Q: The target is the carrier domain-containing protein from Emticicia, and its most distinctive residue is a serine. In carrier proteins, the conserved serine holds the phosphopantetheine arm that ferries the cargo. The binder is a nanobody.

Target: MEGNTAKMYTCFEEMGIPSNSLKDSAHLTRDLGLDSLDVTDLVLRLESMYNTSIPDTDWNKFQTIKDIKTYLNQTMLVPA

Starting nanobody: QVQLVESGGGLVQAGDSLTLSCAASGRTFSIPAMGWFRQHPGKEREFVASILWRSGRTYYADSVKGRFTISRDDVKNMVYLQMNSLKPEDTAVYYCAAITATDTGGGWIFERYWGQGTQVTVSS

Structure prediction before any mutation:
Amino acid sequence: MEGNTAKMYTCFEEMGIPSNSLKDSAHLTRDLGLDSLDVTDLVLRLESMYNTSIPDTDWNKFQTIKDIKTYLNQTMLVPA
Amino acid sequence: QVQLVESGGGLVQAGDSLTLSCAASGRTFSIPAMGWFRQHPGKEREFVASILWRSGRTYYADSVKGRFTISRDDVKNMVYLQMNSLKPEDTAVYYCAAITATDTGGGWIFERYWGQGTQVTVSS
Repeated sequence: MEGNTAKMYTCFEEMGIPSNSLKDSAHLTRDLGLDSLDVTDLVLRLESMYNTSIPDTDWNKFQTIKDIKTYLNQTMLVPA
Repeated sequence: QVQLVESGGGLVQAGDSLTLSCAASGRTFSIPAMGWFRQHPGKEREFVASILWRSGRTYYADSVKGRFTISRDDVKNMVYLQMNSLKPEDTAVYYCAAITATDTGGGWIFERYWGQGTQVTVSS
């Protein structure tokens, strides 16, 4: 459980977003200021770290930090 | 709406090199990222490499780091996968992939597109 979300925080840190801004309710666009290219970068990092393809229907679920955590905890979990 | 055509697959021997190409065409110019995935017989498609369009930043699966290189040609809308030091476990169908993003006024809709795939077979 903790290992899955730890990689998410690493992704945001590498993108220059401090972990103290990543509360569950934080919206990727409105609160964190990410545009579509930033969201794309985030998902590519996740695909690399989990060695998987994330379907586009799942990309469209990613609105808040909680959405990403829920997805990672429910879907999968074998790091490369 | 976006069409992807892979080329460059074939049969090679272990230790050989091979370059895959993927041409993107269609009416949209907004393709934030492209990449390569592969599917081994009887298994699910797995990530190989991806590249962000704007920055050129690249990501690789651990199993191919140091051996494979993804690159792009912005003018031709082409992405390439240079595969060096090929191993029998690299045998798979390789798929080019793209993601598009459409602004909806309150967010985005992302769509993933796939090519038909190209077979790479590495004999020992």

How does the starting design meet that serine, and how far can we trust the picture?

A: The serine is the target's S36, at the start of a helix. The binder's W108 and F110, both in CDR3, lie against it, and F110 also reaches the target's V39 and W59. The binder's R112 pairs with the target's E47. From CDR2, L52 and Y59 cover the helix around the target's D41 and L44. Residues are numbered straight along each chain, not by an antibody scheme. Poses and verdicts alike come from computed models of the complex, not from measurements, so real binding remains unknown.

Q: Take a candidate with two mutations, R57→Y in CDR2 and F110→N in CDR3. Is it likely to hurt the interaction with the target?

A: Yes, it is predicted to hurt it badly, and the starting design stays the best design so far. R57 sits near the target's R45, a like charge, while F110 lies against the target's S36, V39 and W59. The model finds no reliable placement for the new pair, so its contacts can't be read. Losing an aromatic ring beside W59 may matter, but the two mutations aren't separated.

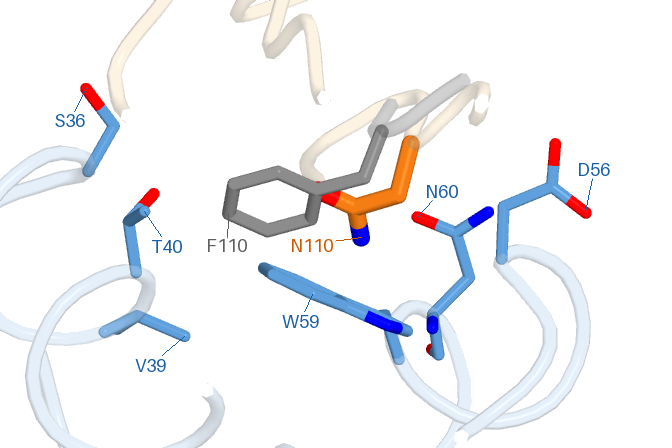
F110→N, with the variant laid onto the earlier design's pose, near target residues S36, V39, T40, D56, W59 and N60; the old side chain is gray, the new one orange and the target's residues blue. Only one of the repeated predictions is pictured each time, with dashes for its possible hydrogen bonds; some don't hold up in repeat predictions, and the text doesn't count them.

Q: Next, P32→Y in CDR1 with Y59→D in CDR2. Gain, loss or neutral?

A: A predicted loss, so the best design so far is unchanged. Y59 hydrogen-bonds to the target's D41 and R45 and covers L44; D59 keeps none of that and bonds to the target's S48 instead. Y32 gains a hydrogen bond to S36 but no longer touches T40. A plausible reason is that a small, negative side chain suits the neighborhood of D41 poorly, though the pair was judged together.

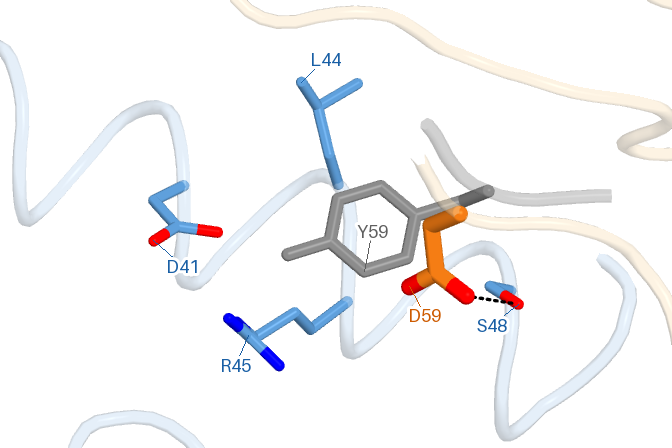
Y59→D beside target residues D41, L44, R45 and S48.

Q: A candidate carries A33→F in CDR1, plus I51→F and R54→Y in CDR2. Is it a poorer binder than the best design so far?

A: Yes, a much poorer binder by prediction, and it is not carried forward. Before the change, A33 touches the target's L44, I51 only grazes it, and R54 rests on L37. Afterwards the model gives no trustworthy pose. Three larger aromatic side chains at once may be too much bulk, but nothing here shows which one matters.

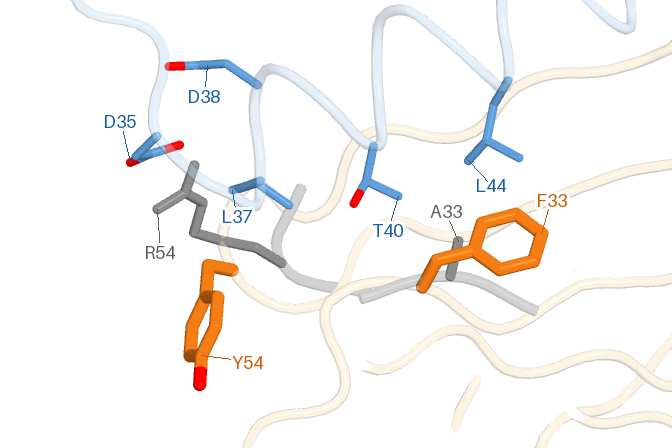
R54→Y and A33→F near target residues D35, L37, D38, T40 and L44.

Q: Does L52→F in CDR2, together with F110→G in CDR3, confer improved recognition of the target?

A: No, predicted recognition worsens greatly, and the best design so far stands. L52 lies against the target's T40, D41 and L44, and F110 covers S36, V39 and W59. With both changed, the pose is lost. Glycine has no side chain to replace the ring, which probably contributes, but the effect of L52→F can't be separated out.

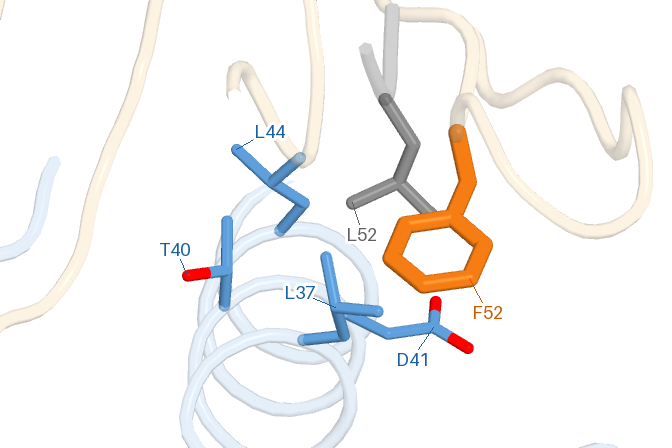
L52→F beside target residues L37, T40, D41 and L44.

Q: Two neighbors in CDR3 change, F110→I and E111→H. Does binding rise?

A: No, it is predicted to fall sharply, so this candidate is dropped. F110 is the ring against S36, V39 and W59, whereas E111 only skims the target's D56. Again there is no dependable pose to compare. Isoleucine is greasy but not aromatic, so greasiness alone may not be enough at 110; the histidine next door leaves some doubt.

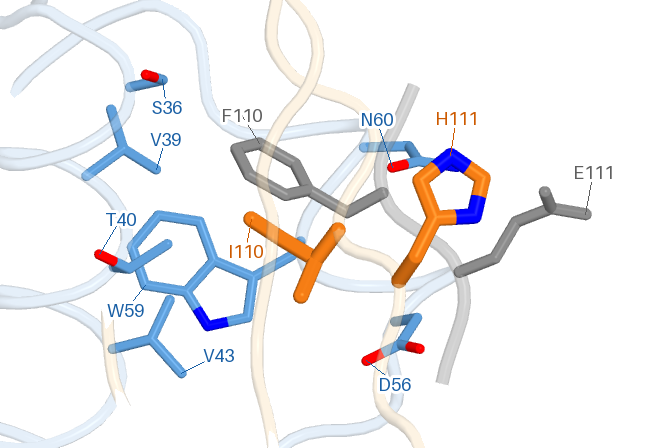
F110→I and E111→H near target residues S36, V39, T40, V43, D56, W59 and N60.

Q: R112→K, also in CDR3, is a single mutation that keeps the positive charge. Is it likely to hurt the interaction?

A: No, it is predicted to help, and it becomes the best design so far. R112 forms a salt bridge with the target's E47 and a hydrogen bond to the backbone of I54. K112 keeps both and adds a hydrogen bond to the target's S53, while the binder's F37 now touches E47 as well. Lysine's slimmer end may simply fit better here.

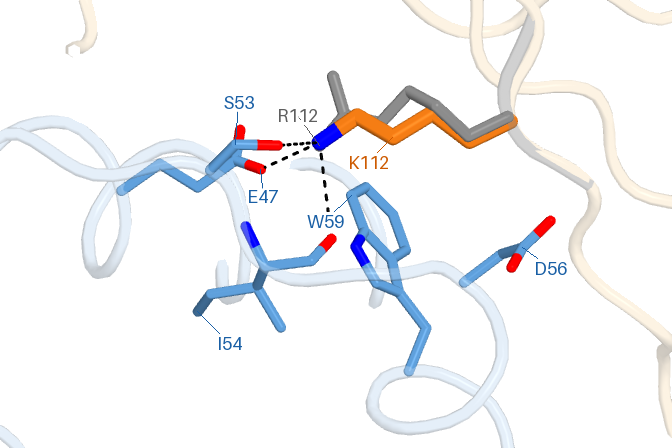
R112→K among target residues E47, S53, I54, D56 and W59.

Q: On that background, I99→V and E111→K in CDR3. Gain, loss or neutral?

A: A predicted gain, and both mutations are carried forward. V99 still rests on the target's W59, as I99 did, and residue 111 stays at the edge of D56. The listed contacts hardly move. The likeliest reason is charge, since lysine should sit more comfortably than glutamate near the negative D56, but the pair shares the credit.

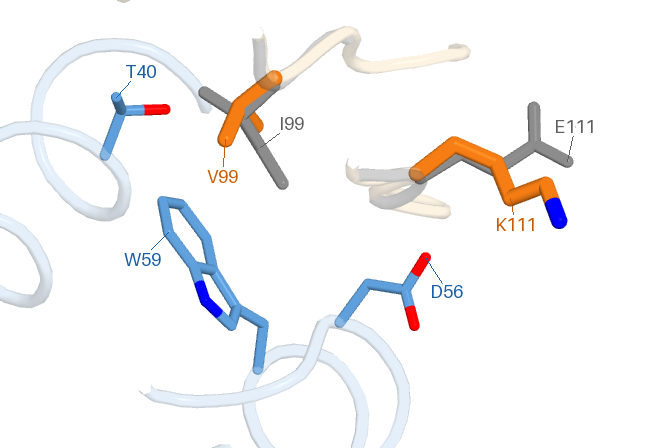
I99→V and E111→K near target residues T40, D56 and W59.

Q: Now L52→I alone, in CDR2. Is it a poorer binder than the best design so far?

A: Yes, a poorer binder by prediction, so L52 stays. I52 touches the same target residues, T40, D41 and L44. The one listed change is elsewhere: the binder's F47 lets go of the target's T52. The contacts don't really explain the result; the branched side chain may fill the space less well.

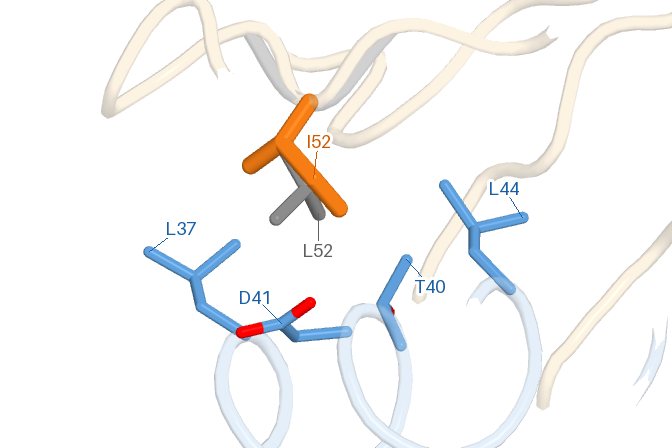
L52→I beside target residues L37, T40, D41 and L44.

Q: Three mutations come together: P32→N in CDR1, I51→Y in CDR2 and G107→E in CDR3. Does recognition of the target improve?

A: Yes, predicted recognition improves, and all three join the best design so far. P32 only lies against the target's L37 and T40. N32 still does, and its side chain also hydrogen-bonds to S36, including its backbone, and to T40. Y51 just grazes L44, as I51 did, and E107 has no lasting contact with the target. The polar asparagine offers the clearest reason, but it isn't tested alone.

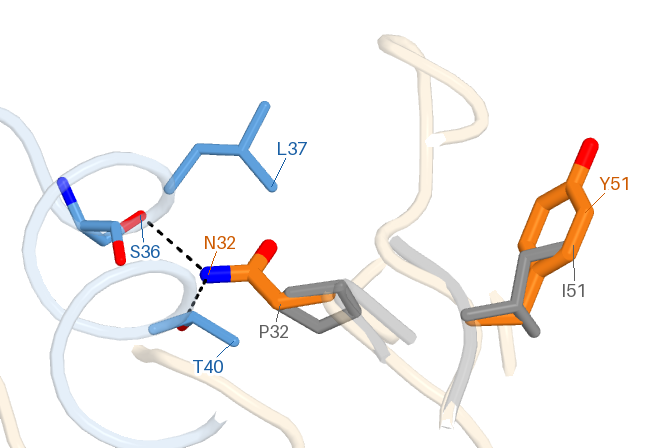
P32→N and I51→Y near target residues S36, L37 and T40.

Q: A33→F in CDR1 now comes by itself. Does binding rise?

A: No, it is predicted to fall, and A33 is kept. A33 touches only the target's L44, whereas F33 reaches T40, L44 and W59. More contact, then, doesn't bring a better prediction. The large, rigid ring may crowd a spot that suits something smaller. Nearby, F47 loses T52, while the binder's E46 picks up the target's N51.

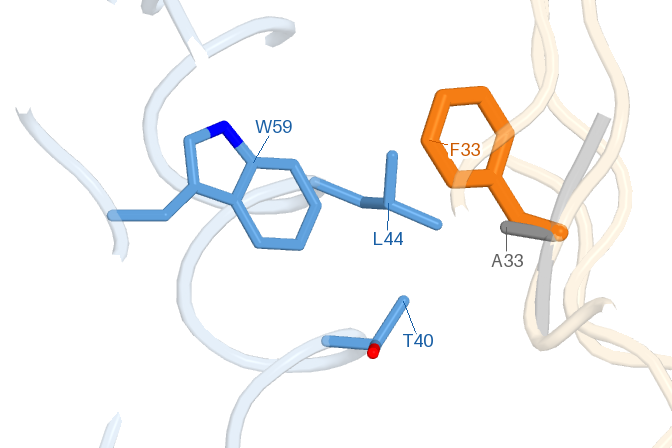
A33→F beside target residues T40, L44 and W59.

Q: What about N32→R in CDR1 with S50→G in CDR2? Is that likely to hurt the interaction?

A: No, the interaction is predicted to stay about the same, and the best design so far isn't replaced. R32 keeps a hydrogen bond to the target's S36 and still covers L37 and T40, but loses N32's bonds to T40 and to the backbone of S36. G50 gives up the contact S50 had with L44. Position 32 may tolerate another polar side chain, provided S50→G isn't masking an effect.

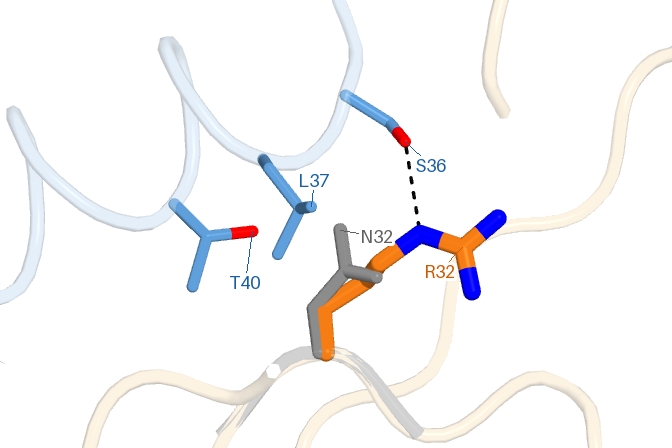
N32→R near target residues S36, L37 and T40.

Q: N32→S and A33→M, side by side in CDR1. Gain, loss or neutral?

A: Neutral by prediction, so the best design so far remains. S32 keeps a hydrogen bond to the target's T40 but drops those to S36 and the contact with L37. M33 holds on to L44 and adds T40. The flexible methionine may be easier to fit than a stiff ring, though the two changes could also be offsetting each other.

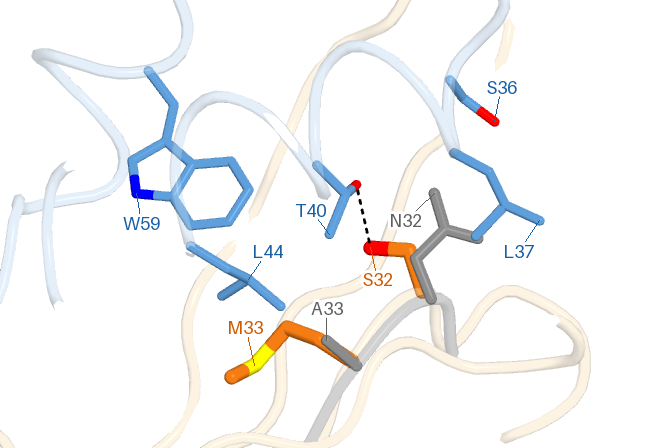
N32→S and A33→M near target residues S36, L37, T40, L44 and W59.

Q: Consider N32→L in CDR1 with L52→A and Y59→L in CDR2. Is this a poorer binder than the best design so far?

A: Yes, a poorer binder by prediction, and none of it is kept. L32 still touches S36, L37 and T40 but forms no hydrogen bonds. A52 is left without a steady hold on the target, where L52 covered L37, T40, D41 and L44. L59 loses the bonds to D41 and R45. Lost polarity and lost size could both contribute, in proportions this trio can't show.

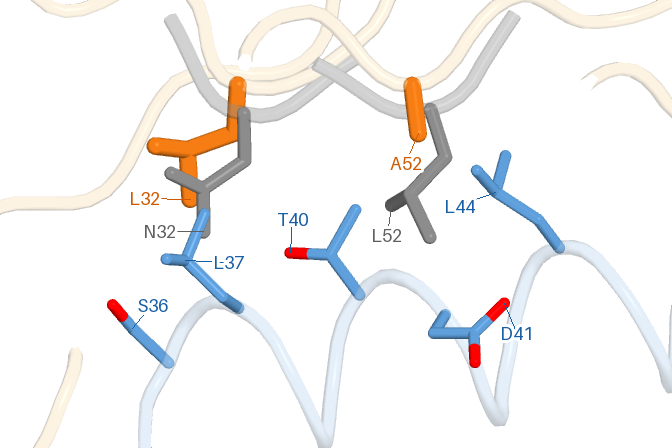
N32→L and L52→A near target residues S36, L37, T40, D41 and L44.

Q: Y51→M and Y59→M in CDR2, with F110→L in CDR3. Does this confer improved recognition?

A: No, predicted recognition worsens, and the best design so far holds. M59 stays against the target's L44, R45 and S48 but has no hydrogen bond to D41 or R45. L110 keeps V39 and W59 but loses S36 and its backbone bond to N60. M51 loses its faint brush with L44. Trading aromatic rings for plain greasy chains seems unhelpful here, though no single swap can be blamed.

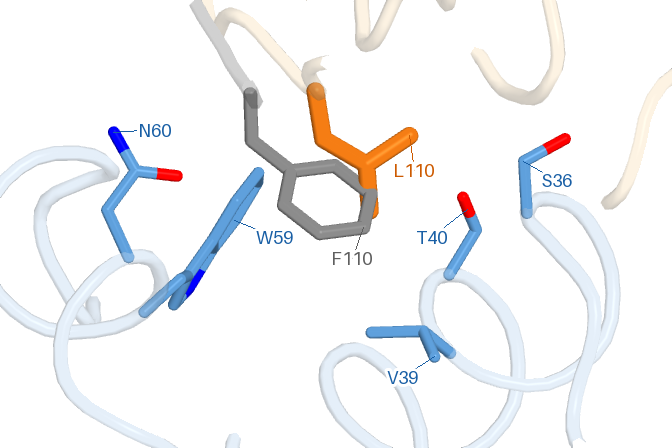
F110→L beside target residues S36, V39, T40, W59 and N60.

Q: Y59→H stands alone in CDR2. Does binding rise?

A: No, it is predicted to stay flat, so Y59 remains. H59 keeps the hydrogen bond to the target's D41 and the contact with R45, while losing the bond to R45 and the contacts with L44 and S48. Histidine is also a polar ring, which may be why the swap is tolerated.

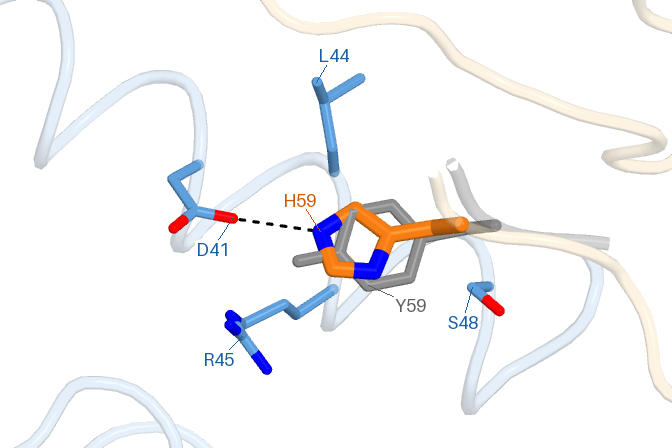
Y59→H near target residues D41, L44, R45 and S48.

Q: And V99→E with W108→T, both in CDR3? Is that likely to hurt the interaction?

A: Yes, it is predicted to hurt it severely, and the best design so far stays in place. V99 rests on the target's W59, and W108 on D35 and S36. With both replaced, no believable pose emerges. A charge facing W59 and the loss of a large ring beside S36 are both plausible causes, but they can't be told apart.

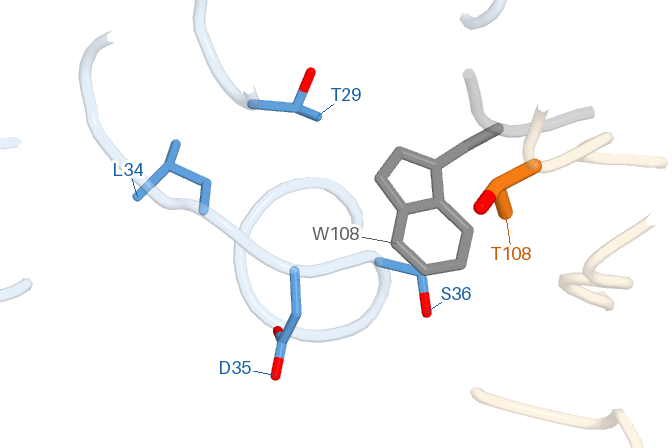
W108→T, with the variant laid onto the earlier design's pose, near target residues T29, L34, D35 and S36.

Q: So which design comes out on top?

A: The one carrying R112→K, I99→V, E111→K, P32→N, I51→Y and G107→E. It is predicted to be far better than the start. In its model, K111 forms a salt bridge with the target's D56, and R57 forms one with D41.

Best design: QVQLVESGGGLVQAGDSLTLSCAASGRTFSINAMGWFRQHPGKEREFVASYLWRSGRTYYADSVKGRFTISRDDVKNMVYLQMNSLKPEDTAVYYCAAVTATDTGGEWIFKKYWGQGTQVTVSS

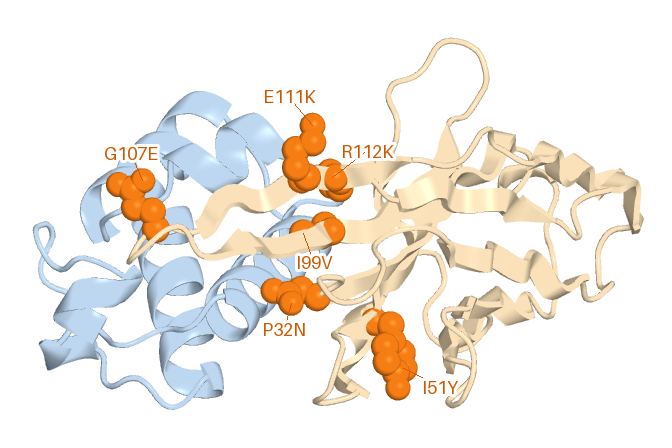
The whole final complex, with the target in pale blue, the binder in pale orange and the side chains that differ from the start as orange spheres.

Q: What, then, does this target want from a binder?

A: The predictions favor an aromatic, greasy patch in CDR3 with positive charge beside it. Keep phenylalanine at 110, against S36, V39 and W59: asparagine, glycine, isoleucine and leucine all come with losses, though always alongside other mutations. Keep W108 beside D35 and S36, and a modest greasy residue at 99 facing W59; the evidence against glutamate at 99 and threonine at 108 comes from one shared test. At 112, lysine is favored over arginine on its own, reaching E47 and S53. Lysine at 111 suits the acidic D56, though its gain is shared with I99→V.

In CDR2, leucine at 52 is the safest choice over T40, D41 and L44, since even isoleucine alone is predicted to be worse. Position 59 wants a polar ring that can hydrogen-bond to D41: tyrosine or histidine will do, while aspartate, leucine and methionine appear only in losing combinations.

In CDR1, position 32 favors a small polar side chain such as asparagine near S36 and T40, and arginine or serine may serve. Position 33 should stay small; phenylalanine is predicted to hurt, though methionine may pass. Above all, avoid judging a mutation by how much it touches: F33 touches more of the target than A33 and is still predicted to bind less well.